# Side-chain replacements in a minibinder against a bacterial DSP-PTPase

A methionine on one of the target's helices offers a nonpolar surface beside an accessible β-strand, with charged and polar residues on either side. The target is a bacterial protein annotated as a DSP-PTPase phosphatase fused to an NAD+ kinase domain, and the sequence given here may be a single domain of it.

Target sequence: MVNTIFNFYAYSNKLAAGGQPTEEQIIALKDDGFEAIVSISPTSTKNYLPAEAEVTEKLNLEYVHYPIDCSNLKDNHYHMFKNIMKGLAGKKVFVHCGGNIKSSNLIHMYNVLEHGVSEKESIKELKRIQQPEEKWFDYFKRMGLQGLS

Starting minibinder, 64 residues: MSYEILRTRIDRYGVALDVRVIPDDPDDPDARVTLYVPAPVDDDDTDEELIAKGRFARLLEAFQ

A model of the two together, with the target as the first chain:
């Protein structure tokens, strides 16, 4: 069941995010019609699944692994995330990190900056998932959002 | 940005690329990205044929 994935959130019929899925949960993503998985977890993440790439590949899913170390957020981190998401346009995509903190923050930026979603509405959605840390509000402002909290 | 393909790998289900993405700003860190696309592969496919089968051109273009 995809909704058992830690901190799972569906943005649309084409986009969901969550924490690190187990092997069984990756199978559930395939069964729910997902076509691609994007992991932004460093391999040092506590709940990192070493077999993720192999399981995803065996299930005939597209897979992108772009590890982001958010201890020092760079402009390039968002630009790379944005470009990966644009490269998967039209597909049903699941985006994850360890706990859907990093993923949800980046999707918030993506929805506001690239799709013109109201930042006021997008921050309400983000807060249903998690409360962003101050460094992320600083990053939002740096990358062109108002940084509404 | 520019990129460098570090490794092309196949399995019986598809093609994987290990890519280094090099930012224009030298203060930005380079990125390591793994891409996988399902594709039918032949044992005698060349690297060029594997890249084409994996449809990586669109994703690699996004790194430029």
């Amino acid at each position: 069941m995809v909704n058992t994935i830690f901190n799972f959130y569906a943005y649309s019929n084409k986009l969901a995010a969550g924490g690190q899925p187990t092997e069984e949960q990756i199978i559930a993503l395939k069964d729910d019609g997902f076509e691609a998985i994007v992991s932004i977890s460093p391999t040092s993440t506590k709940n990192y699944l070493p077999a993720e790439a192999e399981v995803t590949e065996k299930l005939n899913l597209e897979y992108v692994h772009y590890p982001i170390d958010c201890s020092n957020l760079k402009d390039n981190h968002y630009h790379m995330f944005k470009n990966i998401m644009k490269g998967l346009a039209g597909k049903k995509v699941f985006v994850h990190c360890g706990g859907n903190i990093k993923s949800s923050n980046l999707i918030h930026m993506y929805n506001v900056l690239e799709h013109g979603v109201s930042e006021k509405e997008s921050i309400k959605e983000l807060k249903r998932i998690q409360q962003p840390e101050e460094k992320w509000f600083d990053y939002f402002k740096r990358m062109g959002l108002q940084g509404l909290s | 940005m520019s990129y460098e393909i570090l490794r092309t790998r196949i399995d019986r289900y598809g093609v994987a690329l290990d890519v280094r993405v090099i930012p224009d700003d030298p203060d930005d860190p380079d990125a390591r990205v793994t891409l996988y696309v399902p594709a039918p592969v032949d044992d005698d496919d060349t690297d060029e044929e594997l890249i084409a089968k994996g449809r990586f051109a669109r994703l690699l273009e996004a790194f430029q």

All structures and binding effects described here come from computation, not from measurement.

In the starting model, the binder's third strand pairs with the target strand through backbone hydrogen bonds, from binder Thr34 to target His65 and from binder Tyr36 to target Tyr63. The target's methionine, Met80, lies against binder Met1, Val21 and Phe63, while binder Arg55 forms a salt bridge with target Glu62. Each candidate is made from, and compared with, the best design so far, called the parent.

## Val21→Met

Val21→Met may render the binder less potent than the parent at binding the target. The valine, on the binder's second strand, rests against target Met80. The candidate cannot be placed reliably, so any cause is an inference, but the longer methionine may crowd a space that suits a compact side chain. Val21 stays.

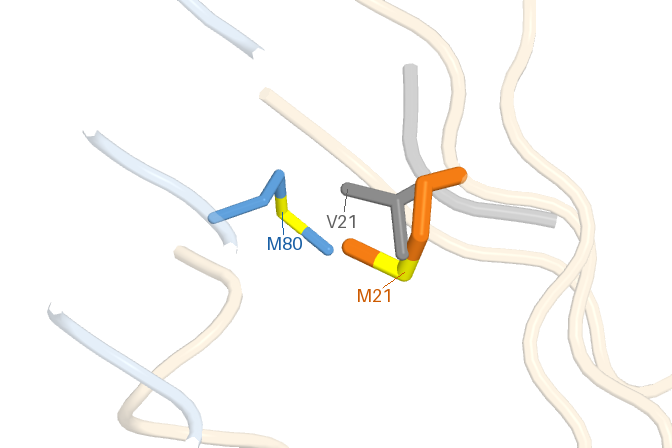
Val21→Met beside target Met80, with the old side chain in gray, the new one in orange and the target in blue. These views use one predicted model apiece and draw its polar contacts as dashes; the text counts only contacts that most of the models share.

## Leu59→Gln

The predicted binding outlook for Leu59→Gln is negative. Leu59, on the binder's second helix, covers target Gly87, where the absence of a side chain permits a close approach. No dependable binding geometry emerges with glutamine, whose amide is plausibly costly to bury there. Leucine is kept.

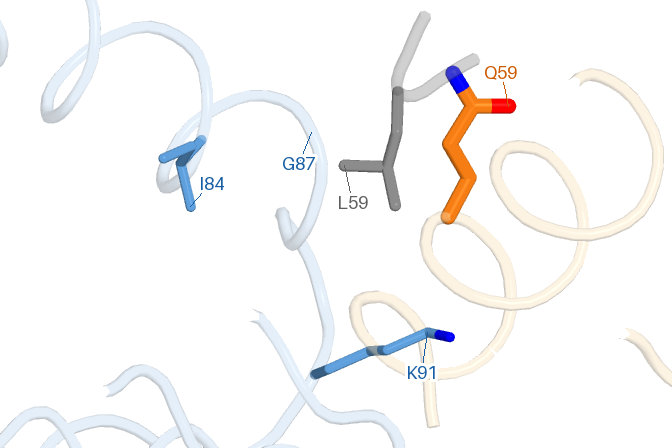
Leu59→Gln superposed on the parent's pose, with target Ile84, Gly87 and Lys91.

## Tyr13→Met/Ala31→Tyr/Arg58→Asp

One would expect the Tyr13→Met/Ala31→Tyr/Arg58→Asp candidate to bind far more weakly than the parent. In the parent, loop residue Tyr13 meets target Lys58, strand residue Ala31 meets target Tyr66, and helix residue Arg58 grazes target Lys86, Gly87 and Ala89. The new complex is too uncertain to interpret, and no single replacement can be blamed. None is retained.

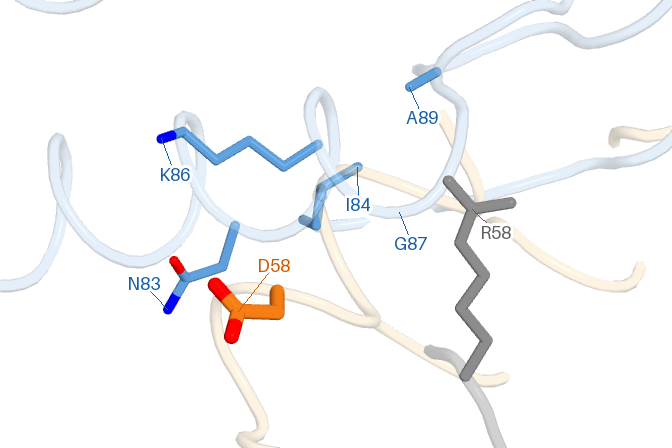
Arg58→Asp superposed on the parent's pose, with target Asn83, Ile84, Lys86, Gly87 and Ala89.

## Arg32→Phe

As a variant of the parent, Arg32→Phe is predicted to be a stronger binder. Both side chains at this third-strand position only skim target His65, Tyr66 and Pro67, so direct contact does not explain the gain. Elsewhere, binder Tyr13 now reaches target Glu54, binder Val33 reaches target Met80, and binder Tyr36 reaches target Ala53. Phenylalanine suits β-structure and may help to seat the pairing strand. This candidate becomes the parent.

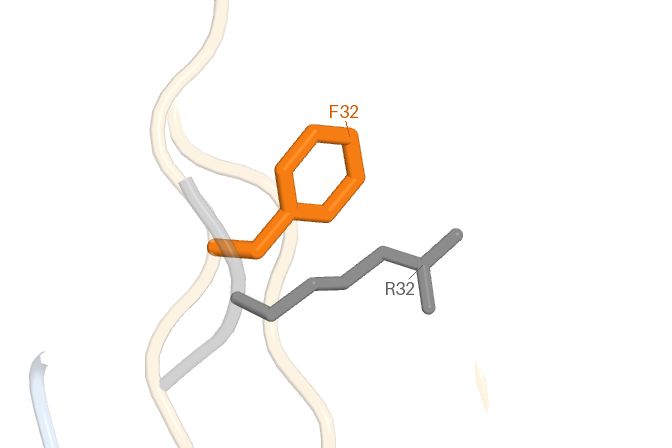
Arg32→Phe, with no target residue near enough to be drawn.

## Asp30→Ala

Asp30→Ala is predicted to leave the binder less potent than the parent. The loop aspartate makes only glancing contact with target Asn76, and alanine has no persistent partner. Packing of binder Tyr13 on target Glu54 and of binder Val33 on target Met80 disappears, suggesting an indirect role for the aspartate, perhaps in shaping the loop. Asp30 stays.

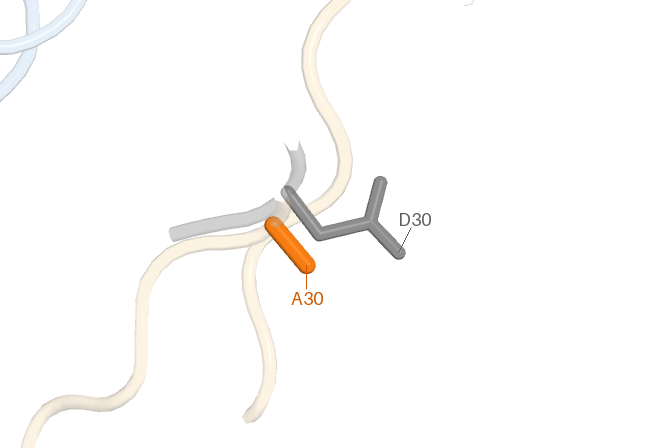
Asp30→Ala, with no target residue within drawing range.

## Phe63→His

For Phe63→His, the computed binding outlook is unfavorable. Phe63, at the end of the binder's second helix, lies across target Met80, Asn83 and Ile84, whereas histidine merely brushes Asn83. Binder Ala31 and Val33 also lose target Met80, binder Tyr13 loses target Glu54, and binder Arg55 approaches the like-charged target Lys91. The smaller, more polar ring probably covers this largely nonpolar patch less well. The parent is unchanged.

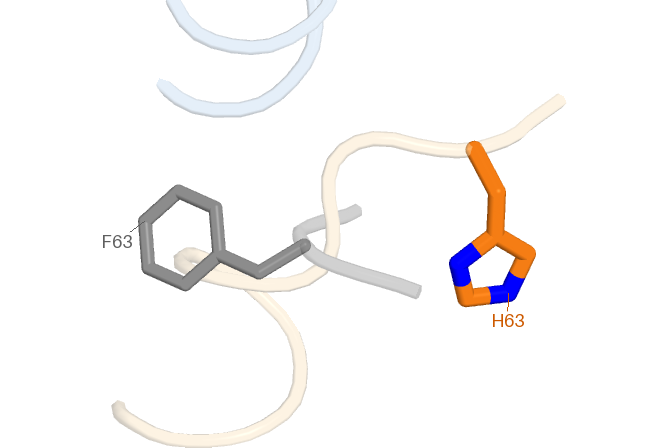
Phe63→His with the parent superposed on the candidate's pose and no target residue near enough to be drawn.

## Asp28→Leu/Ala31→Asn/Arg58→Lys

One would expect Asp28→Leu/Ala31→Asn/Arg58→Lys to bind the target more tightly than the parent does. In the binder's loop, Leu28 keeps the aspartate's contact with target Asn76 and adds target Asp75, a neighbor that may prefer an uncharged partner. Asn31 preserves the alanine's packing against target Tyr66 and Met80, and its amide allows hydrogen bonds to target Tyr66 and Asn76.

Binder Lys58 only grazes target Gly87 and Ala89, whereas the arginine hydrogen-bonds to the Ala89 backbone. A backbone hydrogen bond from binder Pro29 to target Asn76 also lapses. The contributions cannot be separated, and all three replacements pass into the new parent.

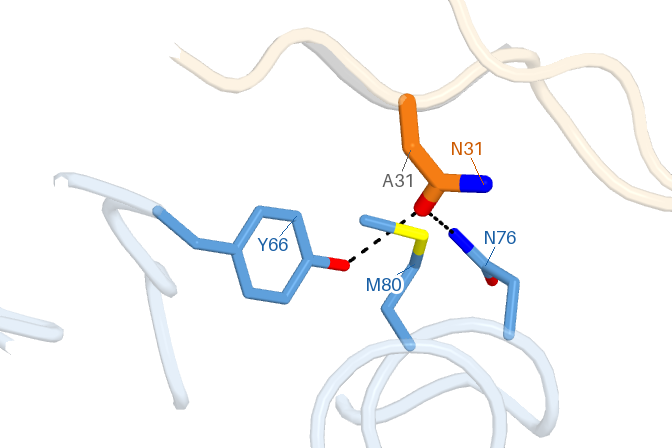
Ala31→Asn with target Tyr66, Asn76 and Met80.

## Tyr13→Gln/Asn31→Tyr/Leu35→Asp

Tyr13→Gln/Asn31→Tyr/Leu35→Asp is modelled as a much weaker binder than the parent. It removes the ring lying along target Glu54, Glu57 and Lys58, the amide bonded to target Tyr66 and Asn76, and the leucine covering target Val64. A carboxylate against valine is plausibly costly, but without a trustworthy pose the cause remains open. The candidate is set aside.

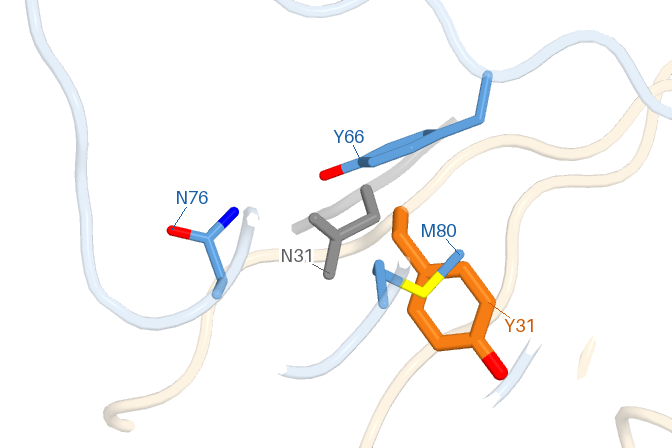
Asn31→Tyr superposed on the parent's pose, with target Tyr66, Asn76 and Met80.

## Tyr13→Met

Tyr13→Met alone is predicted to make the binder far less potent than the parent. Tyrosine spans target Glu54, Glu57 and Lys58, while methionine makes only marginal contact with target Glu57 and Asn60. These charged helix residues have nonpolar stems, which a broad ring probably covers better than a flexible chain does. Tyr13 stays.

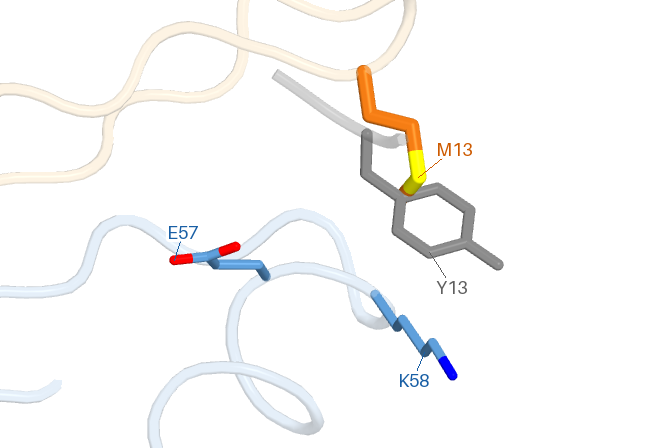
Tyr13→Met with target Glu57 and Lys58, the parent superposed on the candidate's pose.

## Pro29→Ile

The predicted binding outlook for Pro29→Ile is strongly negative. Proline nestles against target Lys74 and Asn76, whereas isoleucine offers only a backbone hydrogen bond to Asn76. Binder Leu28 also loses target Asp75, and binder Asn31 loses both its hydrogen bond and its packing with target Asn76. The proline ring may hold the loop in a shape that presents these neighbors, and it is retained.

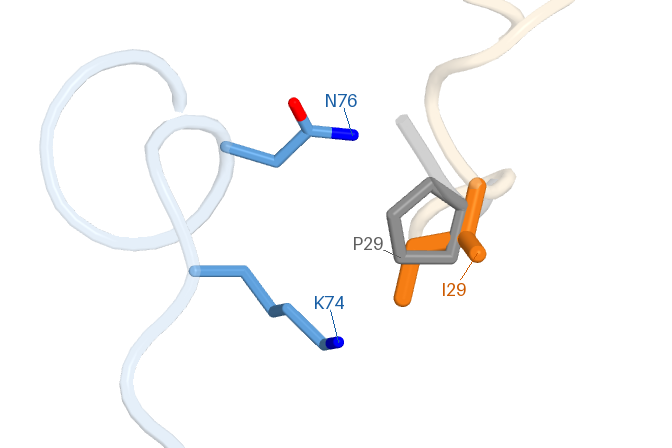
Pro29→Ile with target Lys74 and Asn76.

## Val37→Ser

One would expect the Val37→Ser candidate to bind far more tightly than the parent. Valine, on the binder's third strand, simply abuts target Glu62, while serine hydrogen-bonds to it. A small hydroxyl is probably a better neighbor for the carboxylate than methyl groups are. Binder Pro29 also regains its backbone hydrogen bond to target Asn76, and binder Leu59 exchanges target Val64 for Ile84. This candidate becomes the parent.

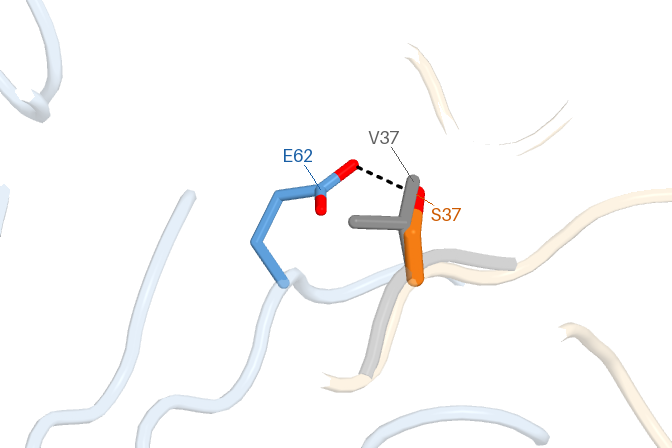
Val37→Ser with target Glu62.

## Asp11→Lys/Phe32→Pro/Tyr36→Gln

As a variant of the parent, Asp11→Lys/Phe32→Pro/Tyr36→Gln is computed to be a much weaker binder. Lys11 turns a like-charge pairing with target Glu57 into a salt bridge. Gln36 keeps the backbone pairing with target Tyr63 and hydrogen-bonds to target Thr56 and the Ala53 backbone, but lacks the tyrosine's packing on Ala53 and Glu57. Pro32 remains peripheral.

Binder Tyr13 loses target Glu54, and binder Leu28 loses target Asp75 and Asn76, although other loop contacts form. A proline within the strand or the missing ring at position 36 may outweigh the added polar bonds, but neither is tested alone. The parent stands.

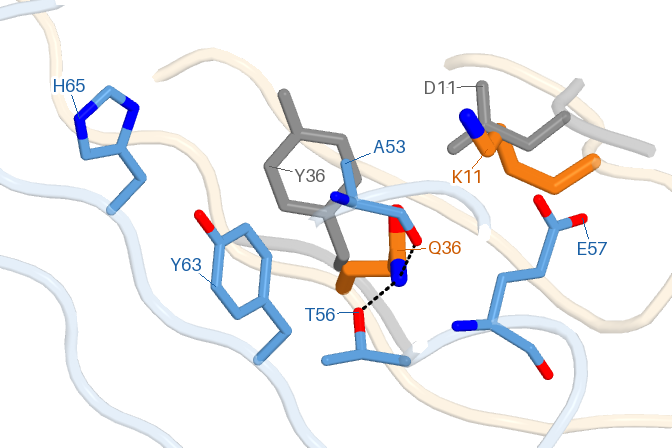
Tyr36→Gln and Asp11→Lys with target Ala53, Thr56, Glu57, Tyr63 and His65.

## Pro29→Ala/Phe32→Tyr/Lys58→Tyr

Pro29→Ala/Phe32→Tyr/Lys58→Tyr is expected to render the binder far less potent than the parent. Ala29 retains the backbone hydrogen bond to target Asn76 but not the packing on target Lys74 and Asn76, and Tyr32 stays at the margin. Tyr58 leans on target Lys91, replacing the hydrogen bond that the lysine makes in this parent to the backbone of target Ala89.

Binder Leu59 loses target Ile84, and binder Leu28 loses target Asp75. The latter echoes Pro29→Ile and suggests, without isolating it, a role for the proline. None of the replacements is kept.

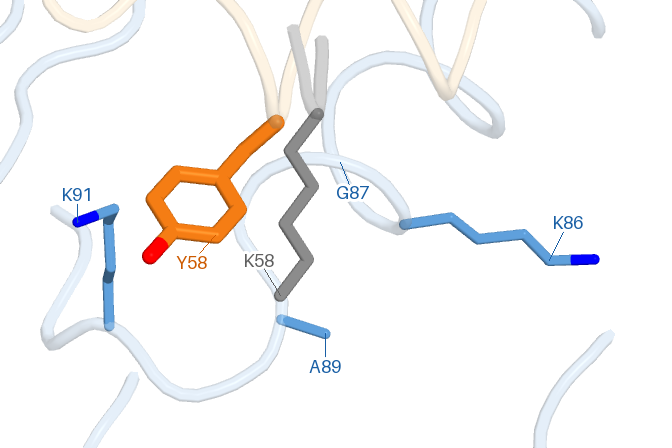
Lys58→Tyr with target Lys86, Gly87, Ala89 and Lys91.

## Leu28→Tyr

For Leu28→Tyr, the modelled binding outlook is negative. Leucine touches both target Asp75 and Asn76, while tyrosine packs against and hydrogen-bonds to Asp75 but leaves Asn76. Binder Phe63 gains contact with target Asn83. Covering target Asn76 may be worth more than a hydrogen bond that must compete with water. Leu28 stays.

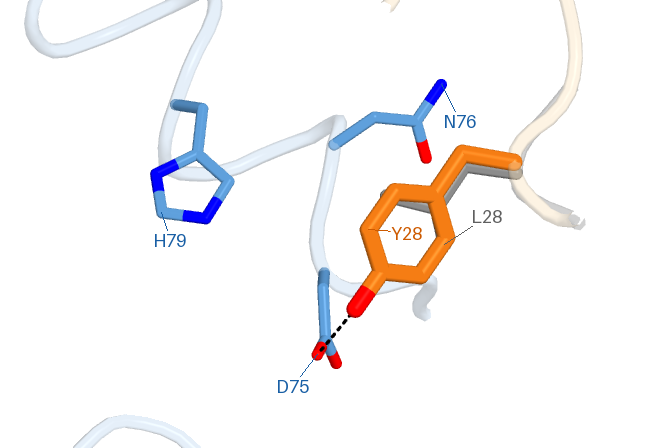
Leu28→Tyr with target Asp75, Asn76 and His79.

## Asp11→Tyr/Phe32→Trp/Val33→Trp

One would expect Asp11→Tyr/Phe32→Trp/Val33→Trp to bind much more weakly than the parent. In the parent, Asp11 adjoins target Glu57, Phe32 is peripheral, and Val33 fits against target Tyr66 and Met80. Tryptophan may be too large for the valine's space, but the candidate has no reliable placement and the replacements act together. It is not carried forward.

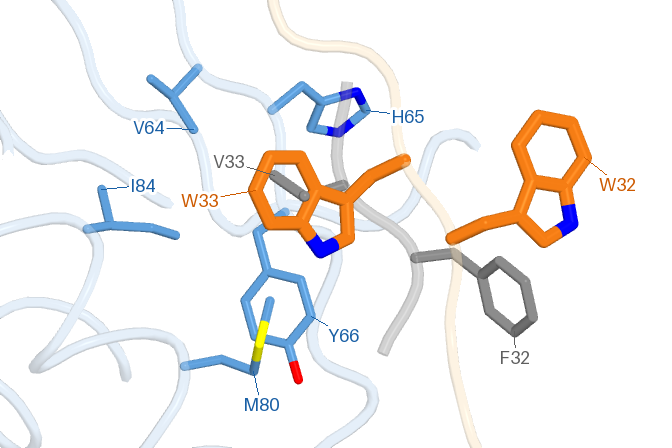
Val33→Trp and Phe32→Trp with target Val64, His65, Tyr66, Met80 and Ile84.

## Asp11→Asn/Tyr13→Gln/Asn31→Ile

Asp11→Asn/Tyr13→Gln/Asn31→Ile is predicted to be a far weaker binder than the parent. Asn11 removes the like charge near target Glu57 but scarcely reaches it, and Gln13 leaves the target helix for target Asn60. Ile31 lies against target Tyr66 and Pro67, without the asparagine's hydrogen bonds or its contact with target Met80.

Binder Arg9 gains a salt bridge to target Glu57, while binder Val21 loses target Met80 and binder Leu28 shifts from target Asp75 and Asn76 to Lys74. Given the result for Tyr13→Met, the missing ring is a plausible contributor. The parent is retained.

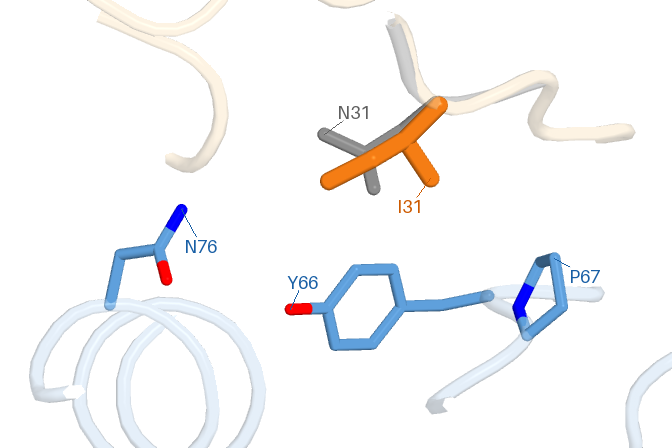
Asn31→Ile with target Tyr66, Pro67 and Asn76, the parent superposed on the candidate's pose.

## Arg12→Asn/Pro23→Gln/Val33→His

By prediction, Arg12→Asn/Pro23→Gln/Val33→His leaves the binder much less potent than the parent. Binder loop residues Arg12 and Pro23 only brush target Glu54 and Asn76, respectively, while Val33 sits against target Tyr66 and Met80. A polar ring may fit that site poorly, although altered loops could also matter, and the modelled complex is too uncertain to decide. The candidate is dropped.

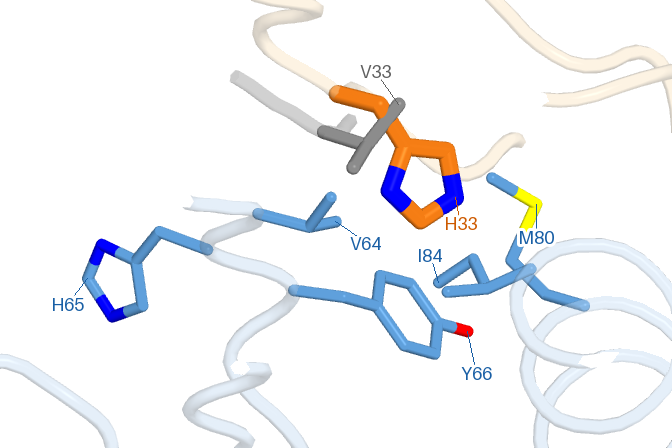
Val33→His superposed on the parent's pose, with target Val64, His65, Tyr66, Met80 and Ile84.

## Leu59→Phe

The predicted binding outlook for Leu59→Phe is roughly neutral. Both side chains cover target Gly87 and Leu88, with phenylalanine reaching target Val64 in place of Ile84. Binder Phe63 adds target Asn83. Together with the glutamine result, this suggests that nonpolar character matters more here than exact shape. The parent keeps leucine.

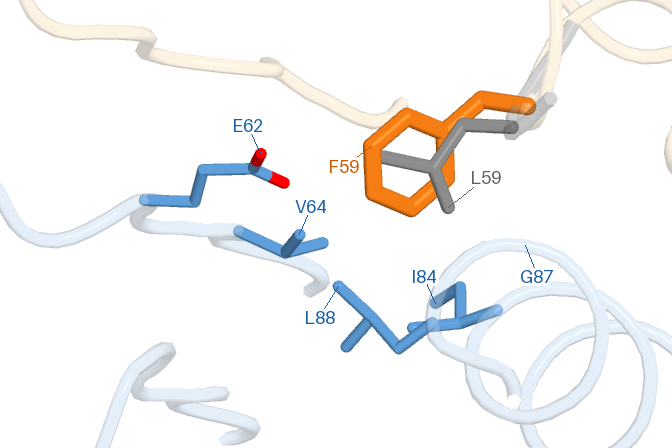
Leu59→Phe with target Glu62, Val64, Ile84, Gly87 and Leu88.

## The resulting design and the target's preferences

The best design of the series carries Asp28→Leu/Ala31→Asn/Arg32→Phe/Val37→Ser/Arg58→Lys. Its predicted binding is far better than that of the starting design, and its interface is modelled with confidence.

Final sequence: MSYEILRTRIDRYGVALDVRVIPDDPDLPDNFVTLYSPAPVDDDDTDEELIAKGRFAKLLEAFQ

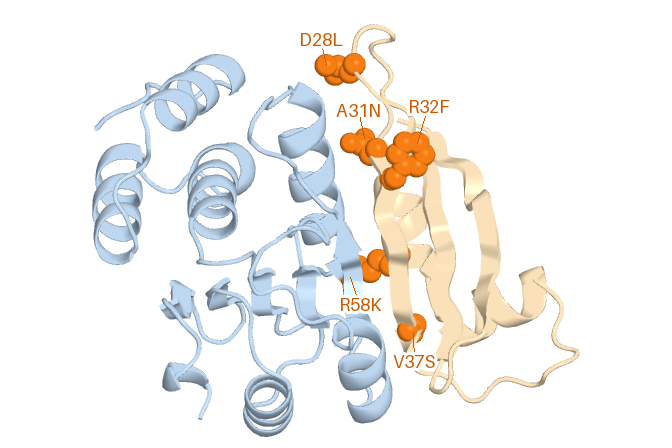
The whole final complex, with the target in pale blue, the binder in pale orange and side chains that differ from the start as orange spheres.

The predictions favor a binder whose strand pairs with target Tyr63 and His65 through positions 36 and 34, with nonpolar side chains alongside. Compact valines at binder positions 21 and 33 and phenylalanine at 63 surround target Met80. Binder Leu35 covers target Val64, and either leucine or phenylalanine at 59 covers target Gly87 and Leu88. Phenylalanine is preferred to arginine at 32, apparently for indirect reasons.

Around this core, they favor a small hydroxyl at binder position 37 for target Glu62, and tyrosines at 13 and probably 36 along the helix bearing target Glu57. Near target Asn76, the preferred binder residues are Leu28, Pro29, Asp30 and a hydrogen-bonding Asn31, although support for the asparagine comes only from combined replacements.

The predictions disfavor polar side chains at binder positions 59 and 63, added bulk at 21 and possibly 33, and removal of Tyr13 or Pro29. They also caution against gaining a hydrogen bond or salt bridge at the rim when the surrounding packing is lost in exchange.